# An antibody interface on a DUF1492 protein

## The target and its site

The target is a DUF1492 domain-containing protein from Paenibacillus, and the sequence used here may be just one domain of it. Its site is mostly helical, with some loop residues, and mixes charged and hydrophobic side chains. The binder is an antibody Fv with a heavy chain (HC) and a light chain (LC). Every structure and binding outcome described here is a computational prediction, not a measurement.

Target sequence: MYSQMEDIGQDTMFDVDNRLIICKLLEGLSSSVGREILLKLYIKDQKEAEVARELNISQQAVNRWKNKMLKELSQMLRSAN

Starting design: VH: EVQLVESGGGLVQPGGSLRLSCAASGYTFTDSPINWVRQAPGKGLEWVGWIVTFNGEATYAADFKRRFTFSLDTSKSTAYLQMNSLRAEDTAVYYCAKKDRPGGSYIGGLDVWGQGTLVTVSS VL: DIQLTQSPSSLSASVGDRVTITCSASQDIYKGLNWYQQKPGKAPKVLIYFANNLQSGVPSRFSGSGSGTDFTLTISSLQPEDFATYYCQQDNDFPYTFGQGTKVEIK

Backbone model:
Amino acid sequence: MYSQMEDIGQDTMFDVDNRLIICKLLEGLSSSVGREILLKLYIKDQKEAEVARELNISQQAVNRWKNKMLKELSQMLRSAN
Amino acid sequence: EVQLVESGGGLVQPGGSLRLSCAASGYTFTDSPINWVRQAPGKGLEWVGWIVTFNGEATYAADFKRRFTFSLDTSKSTAYLQMNSLRAEDTAVYYCAKKDRPGGSYIGGLDVWGQGTLVTVSS
Amino acid sequence: DIQLTQSPSSLSASVGDRVTITCSASQDIYKGLNWYQQKPGKAPKVLIYFANNLQSGVPSRFSGSGSGTDFTLTISSLQPEDFATYYCQQDNDFPYTFGQGTKVEIK
Repeated sequence: MYSQMEDIGQDTMFDVDNRLIICKLLEGLSSSVGREILLKLYIKDQKEAEVARELNISQQAVNRWKNKMLKELSQMLRSAN
Repeated sequence: EVQLVESGGGLVQPGGSLRLSCAASGYTFTDSPINWVRQAPGKGLEWVGWIVTFNGEATYAADFKRRFTFSLDTSKSTAYLQMNSLRAEDTAVYYCAKKDRPGGSYIGGLDVWGQGTLVTVSS
Repeated sequence: DIQLTQSPSSLSASVGDRVTITCSASQDIYKGLNWYQQKPGKAPKVLIYFANNLQSGVPSRFSGSGSGTDFTLTISSLQPEDFATYYCQQDNDFPYTFGQGTKVEIK
């Protein structure tokens, strides 16, 4: 999970294809704001403080959402396998 | 011209079954989950659940898990709602709805709706 | 489940009035709150998303505010075409839920 998201940021043409795949995987998460936070952090490579400012929520809330959504995503991927 | 069209509504007796269709067009079907929302006559909106069109994973509101099933036919860009053991309280207009995602953002409401299809459960 | 409670359930107002509708959530939903308008015989239409963002094509007299548990939809100057029922909806956690609706009648 973690390494796949990091790899997506490294090759522009390959990154576009992986970004689309990752965006589709995010579709199943329970929270629209949670999906958006993961998109901004891991697809758009933004820092937590920048995400907090853009969404007008606290940085602590960004971190909490990040962790909650990564846990949910991990559970979804284990169920799909 | 993103569009959703429901069909399959009608009159059915209590205990009966009915399958609703939601035909999608104007976008890539696997890009966005299909939500099912119902509205009983004179009442408010109630989320029934959704199905992720990419992988077929469905989530239901608790009251519907036992009797309602979502499915897909991706070759027809169509989602289905199978309703079993119907009761009078299931009488409603049933909508399918989605969020349009042209910019890739997940923030937003259900901005594409079908016209709705009426299900009447009457003894 | 996250319960959304709207207030008032109905109201009557004159063209030009400022109208305020509230939505209270049973737990913190941050800004995960959308507002819809529904006219008789029609599907709902999104007005406001993520608490305070105006949907494209929606008149600027509509605005949203709030975060956490308390949210407000405001119509700054009511127009005849704003006769409708308004719903709040959360997409913060499953199951997604709607408020019970607020019917706005024009005098």

Numbering is sequential along each chain. Binder residues are marked HC or LC, and unmarked residues belong to the target.

In the starting model, HC D31 forms a salt bridge with K24 and HC R101 with E27, while HC Y106 lies against L26, E27, R35, E36 and L39. CDR-L3 meets the loop from L29 to S32, and CDR-L1 reaches toward I57 and W65. Each variant is built on the running best and compared with it.

## CDR-H3 and the light-chain contacts

With HC P102->L + LC Y30->I, the binder is predicted to hold the target more firmly. The LC tyrosine rests on A61 and W65 and hydrogen-bonds to R64. Isoleucine keeps W65 and takes up V33 and I57, while LC D28 gains a salt bridge with R64. A compact, branched side chain plausibly suits this hydrophobic patch. HC 102 makes no steady contact in either form, and the two contributions cannot be separated. Both edits are carried forward.

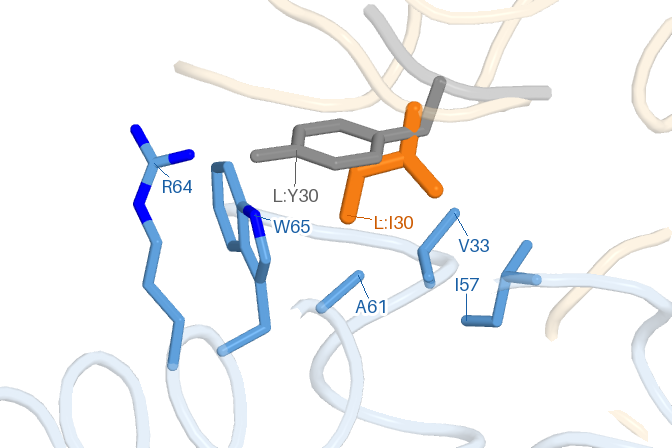
LC Y30->I beside V33, I57, A61, R64 and W65, with the old side chain gray, the new one orange and target residues blue. Throughout, dashed lines are the polar contacts of just the one model drawn; a bond that most other predictions lack is treated as absent in the text.

HC P33->S + HC S105->I + LC I30->K + LC D93->G is expected to weaken binding greatly. No reliable pose emerges, so the new contacts are unknown. The edits remove the hydrogen bond from HC S105 to E36 and put a charge where LC I30 meets V33, I57 and W65. Either could be costly, whereas HC P33 and LC D93 only graze the target. The variant is set aside.

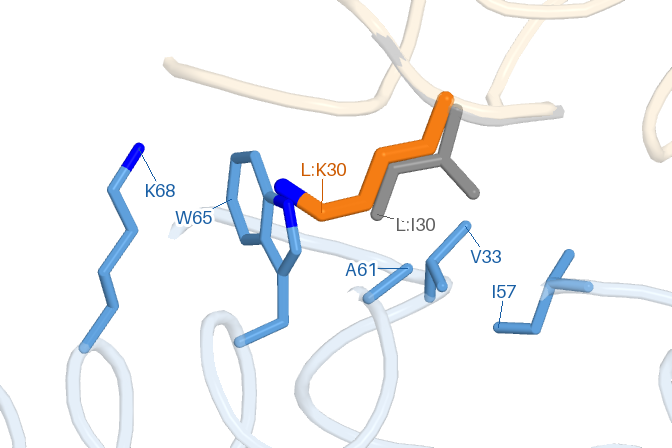
LC I30->K near V33, I57, A61, W65 and K68, with the variant laid onto the earlier design's pose.

The modelled interaction between the target and the LC D93->A + LC F94->S variant suffers severely. LC 93 only brushes S30 before and after. LC F94, however, sits against L29 and S30, and serine retains just a faint touch on S30. Loss of the ring's surface is the likelier cause, and neither edit is kept.

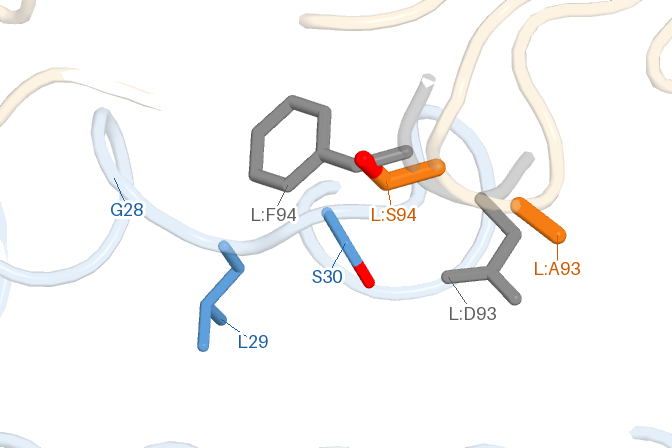
LC F94->S and LC D93->A beside G28, L29 and S30.

With HC G103->F + HC I107->T in place, the target is predicted to be engaged better than by the running best. The edited residues explain little: HC 103 has no steady contact in either form, and HC 107 stays against E36. Around them, HC T30 gains a hydrogen bond to K24, HC P33 settles on E27 and HC W50 on G28, while HC S105 and HC Y106 lose hydrogen bonds to E36. The benefit may come from this reseating of the heavy chain. The variant becomes the running best.

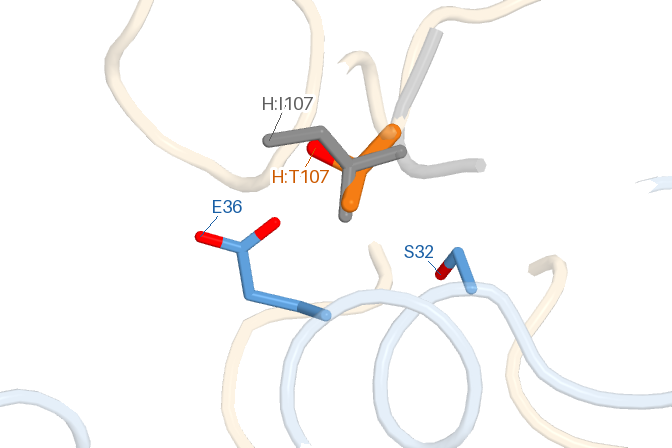
HC I107->T near S32 and E36, with the old binder laid onto the new pose.

With HC F54->E + HC S105->Y + LC I30->F + LC Y96->S, the binder is predicted to hold the target far less firmly. The model finds no dependable pose. In the running best, HC F54 covers K24 and L25, LC I30 occupies its hydrophobic patch, and LC Y96 hydrogen-bonds to the S30 backbone. With these separate footholds all altered together, no single edit can be blamed, and none is retained.

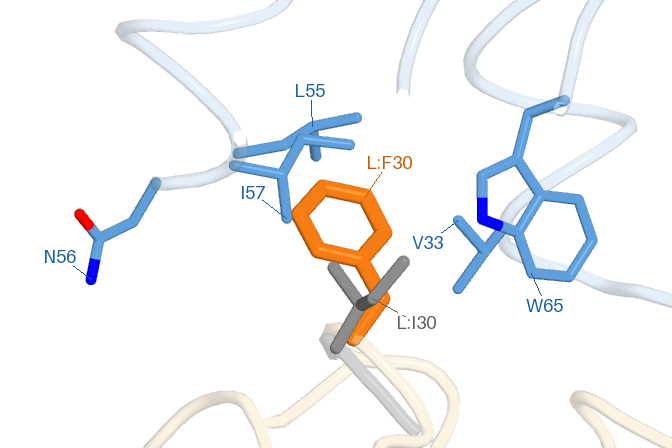
LC I30->F near V33, L55, N56, I57 and W65, with the variant laid onto the earlier design's pose.

HC K99->I + LC D91->Y is expected to leave binding about as it is. Isoleucine trades the lysine's salt bridge with E27 for packing on that residue, and removes a positive charge near R35, so loss and relief may cancel. The LC tyrosine keeps the backbone hydrogen bonds to S32 and replaces the aspartate's side-chain bond with packing. The running best is unchanged.

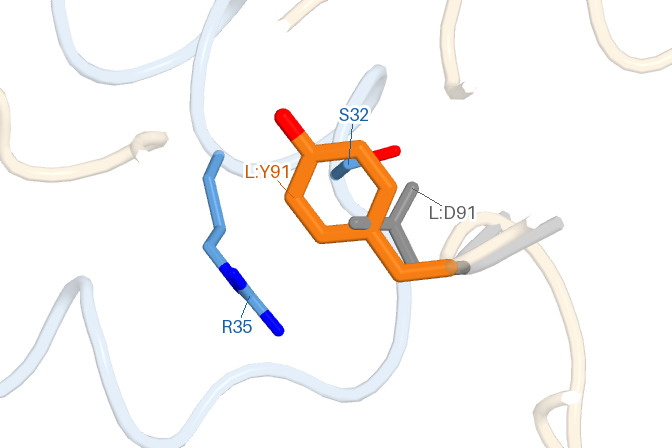
LC D91->Y beside S32 and R35.

The interaction between the target and the HC E57->K + HC Y106->G + HC G109->A + LC N92->F variant is predicted to benefit. LC F92 gives up the asparagine's side-chain hydrogen bond to S31 but keeps the backbone bond and the contacts with V33 and W65, neighbours that should suit an aromatic ring. None of the new HC residues touches the target steadily, and HC Y106 has already lost its hold in the running best. Nevertheless, HC K99 now lies against E27 and R35, and the HC L102 backbone bonds to E27, suggesting that the glycine and alanine help reshape CDR-H3. All four edits go forward, with the credit undivided.

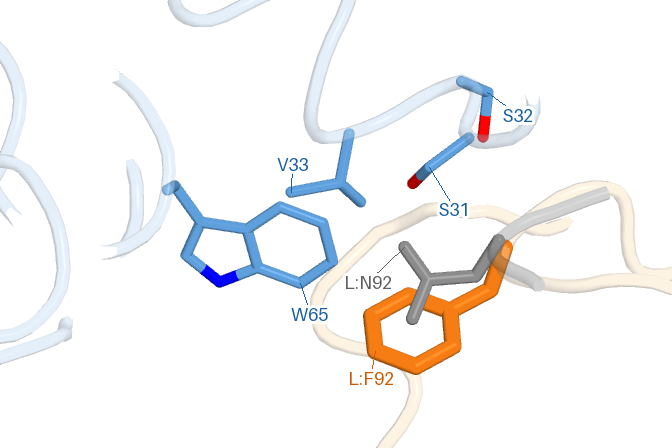
LC N92->F beside S31, S32, V33 and W65.

## The heavy chain around K24 and E27

With HC D31->V + HC K99->Y in place, the target is predicted to be engaged worse than by the running best. Valine touches K24 but cannot form the aspartate's salt bridge, and tyrosine hardly reaches the lysine's partner, E27. The pose shifts: HC R101 takes over the E27 salt bridge, but comes near the like charge of R35, and HC L102 loses its backbone bond. Since HC K99->I was tolerated in an earlier pairing, the lost K24 salt bridge or the tyrosine's bulk may matter more than the lysine's charge. The edits are dropped.

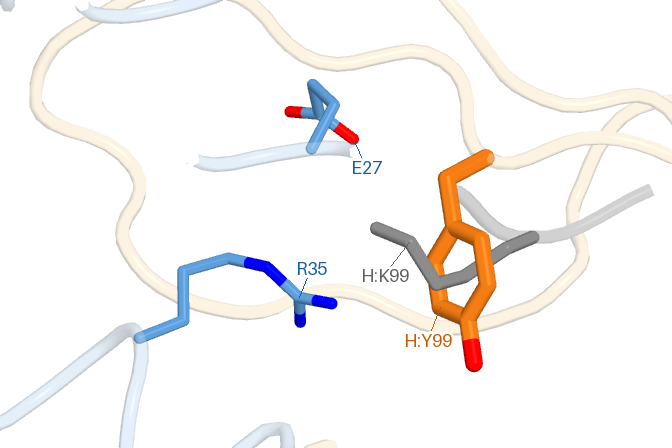
HC K99->Y beside E27 and R35.

With HC D31->N + HC V52->G, the binder is predicted to hold the target much less firmly. Asparagine resembles aspartate in shape but has no charge, and it makes no steady contact. Glycine gives up the valine's contact with G28. The binder moves, parting HC T30 from K24 and HC W50 from G28 and L29, and new backbone bonds to E27 apparently fail to compensate. The running best stands.

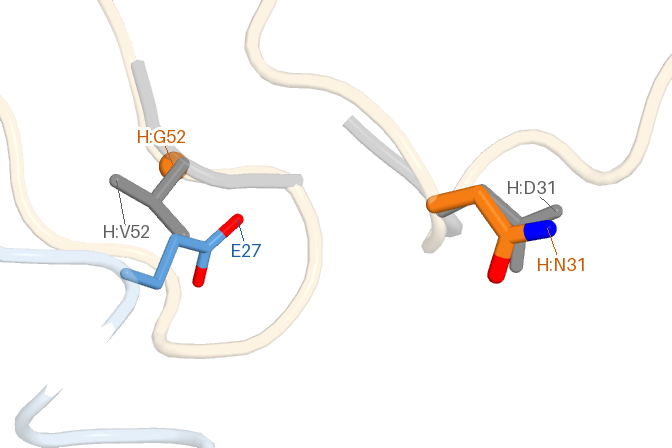
HC D31->N and HC V52->G near E27, with the old binder laid onto the new pose.

HC D31->V + HC F103->G is expected to weaken binding. The K24 salt bridge again gives way to simple packing. HC F103, which had no steady contact when introduced, lies against C23, L26, E27, R35, L38 and L39 in the running best, covering much of the surface first held by HC Y106. Glycine loses all of this, along with a backbone bond to E27. Both losses plausibly contribute, and the variant is not kept.

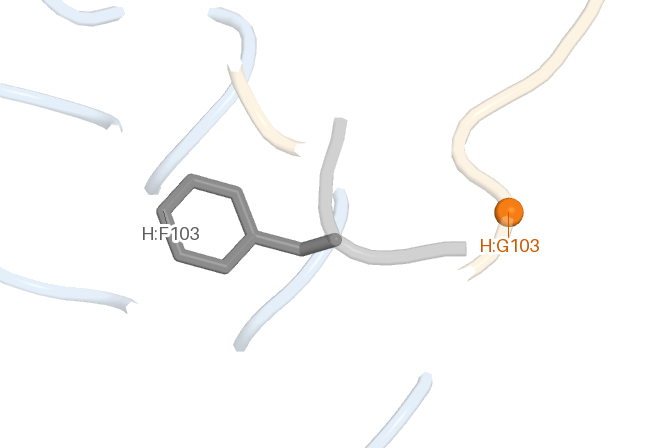
HC F103->G, with the old binder laid onto the new pose and no target residue close enough to be drawn.

The computed interaction between the target and the HC T30->E + HC P33->I variant suffers. Although glutamate might seem a natural partner for K24, it makes no steady contact, and the threonine's hydrogen bond is lost. Isoleucine rests on E27 as proline does, but HC W50 leaves L29 and HC K99 no longer packs against E27. A complementary charge seems of little use unless it is positioned to pair. Neither edit is adopted.

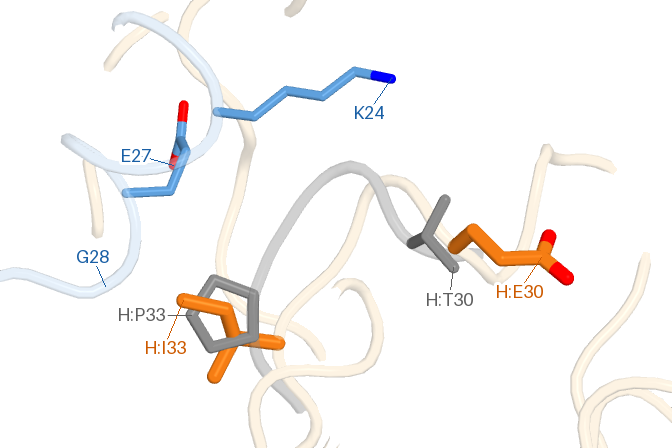
HC P33->I and HC T30->E near K24, E27 and G28.

## Aromatic and hydrophobic contacts across both chains

With HC R101->Y + LC F50->K in place, the target is predicted to be engaged far worse than by the running best. The tyrosine keeps the arginine's contact with E27 and adds packing and a backbone bond to R35, though HC K99 loses its salt bridge. LC F50 covers V33, E36 and L55, whereas lysine only skims E36. Uncovering that hydrophobic surface is a likely cost, although the HC edit may share the blame. Both are discarded.

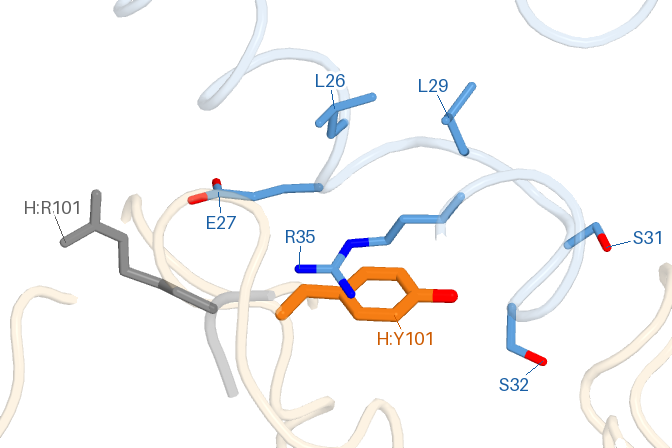
HC R101->Y beside L26, E27, L29, S31, S32 and R35.

With LC I30->D + LC Y96->R, the binder is predicted to hold the target less firmly. Of the isoleucine's partners, V33, L55, I57 and W65, aspartate retains only V33. Arginine preserves the tyrosine's hydrogen bond to the S30 backbone, but loses the packing there and brings positive charge close to R35. Each charge appears poorly matched to its surroundings, and the running best remains.

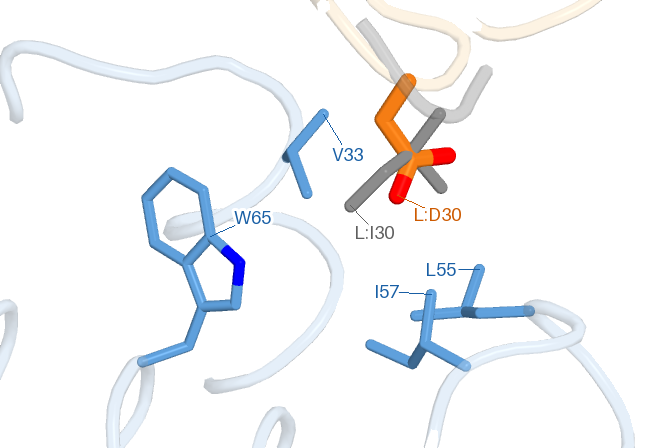
LC I30->D beside V33, L55, I57 and W65.

HC F54->M + LC F94->L is expected to weaken binding. The HC phenylalanine spans I21, K24 and L25, while methionine keeps L25 and turns toward A80. Leucine still contacts S30, so the contacts show little change at LC 94. Both replacements are hydrophobic, which suggests that the breadth of a ring matters at one position or both. The edits are not carried forward.

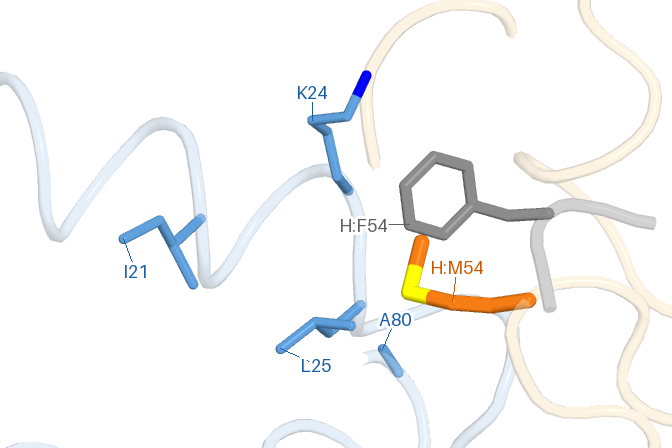
HC F54->M beside I21, K24, L25 and A80.

The interaction between the target and the LC D91->Y + LC F94->L variant is predicted to suffer greatly. No trustworthy pose is obtained. Each edit has appeared before in a variant that kept a pose, and LC D91->Y was part of a neutral pair. Changing the contacts with S30 and S32 together may be more than CDR-L3 can accommodate, or the tyrosine may fit poorly now that LC F92 is its neighbour. The pair is rejected.

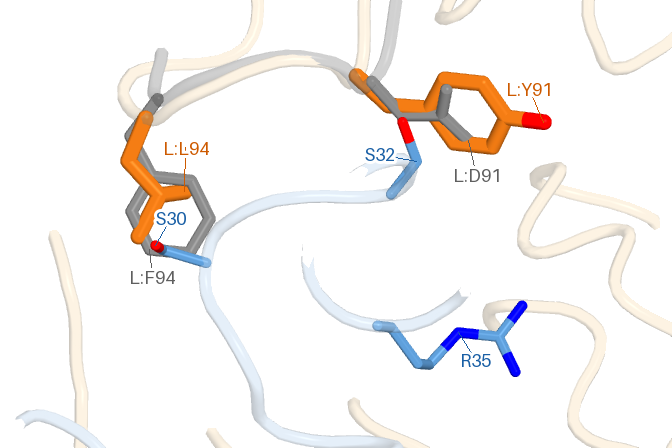
LC D91->Y and LC F94->L near S30, S32 and R35.

With HC F103->R + LC I30->F in place, the target is predicted to be engaged worse than by the running best. Arginine abandons the HC phenylalanine's broad contact and just grazes L39, as might be expected of a positive side chain at a largely hydrophobic surface bordered by R35. The LC phenylalanine keeps V33, L55 and I57 but loses W65, so extra bulk brings no evident gain. Neither edit is retained.

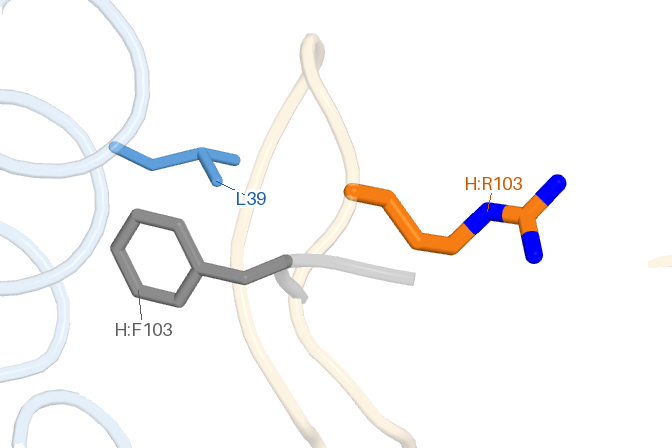
HC F103->R near L39, with the old binder laid onto the new pose.

## The interface as a whole

The best design overall carries HC E57->K + HC P102->L + HC G103->F + HC Y106->G + HC I107->T + HC G109->A + LC Y30->I + LC N92->F. It is predicted to bind far better than the starting design, and its interface is modelled with confidence.

Final design: VH: EVQLVESGGGLVQPGGSLRLSCAASGYTFTDSPINWVRQAPGKGLEWVGWIVTFNGKATYAADFKRRFTFSLDTSKSTAYLQMNSLRAEDTAVYYCAKKDRLFGSGTGALDVWGQGTLVTVSS VL: DIQLTQSPSSLSASVGDRVTITCSASQDIIKGLNWYQQKPGKAPKVLIYFANNLQSGVPSRFSGSGSGTDFTLTISSLQPEDFATYYCQQDFDFPYTFGQGTKVEIK

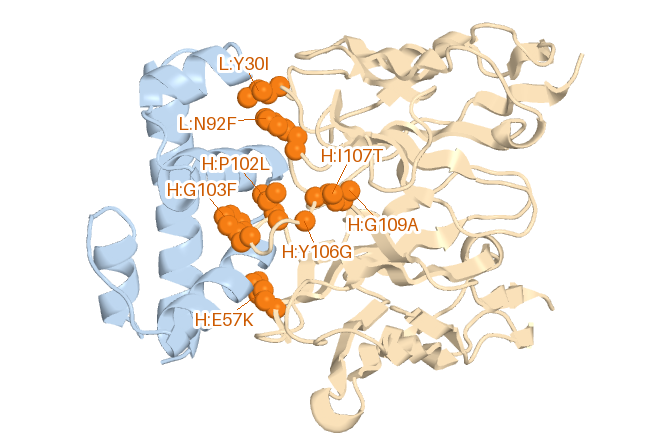
The whole final complex, with the target pale blue, the binder pale orange and side chains that differ from the start as orange spheres.

Because edits were always made in groups, the preferences at individual positions are inferences. On the heavy chain, the predictions favor an aromatic ring at HC 103 against C23, L26, L38 and L39, with HC L102 beside it on R35, E36 and L39 and both backbones bonded to E27. K24 is best served by an acid at HC 31, a short hydroxyl side chain at HC 30 and a ring at HC 54. HC W50 and HC V52 cover G28, while HC P33, HC K99 and HC R101 surround E27, although the lysine's charge may be dispensable.

On the light chain, the predictions favor hydrophobic cover for V33, L55, I57 and W65, supplied by isoleucine at LC 30 and phenylalanine at LC 50 and LC 92. The loop from S30 to S32 pairs with the hydrogen bonds of LC D91 and LC Y96 and the ring of LC F94.

The models argue against putting charges on either hydrophobic patch, adding positive charge near R35, neutralizing HC D31, and replacing the contacting aromatic rings with smaller or more flexible side chains.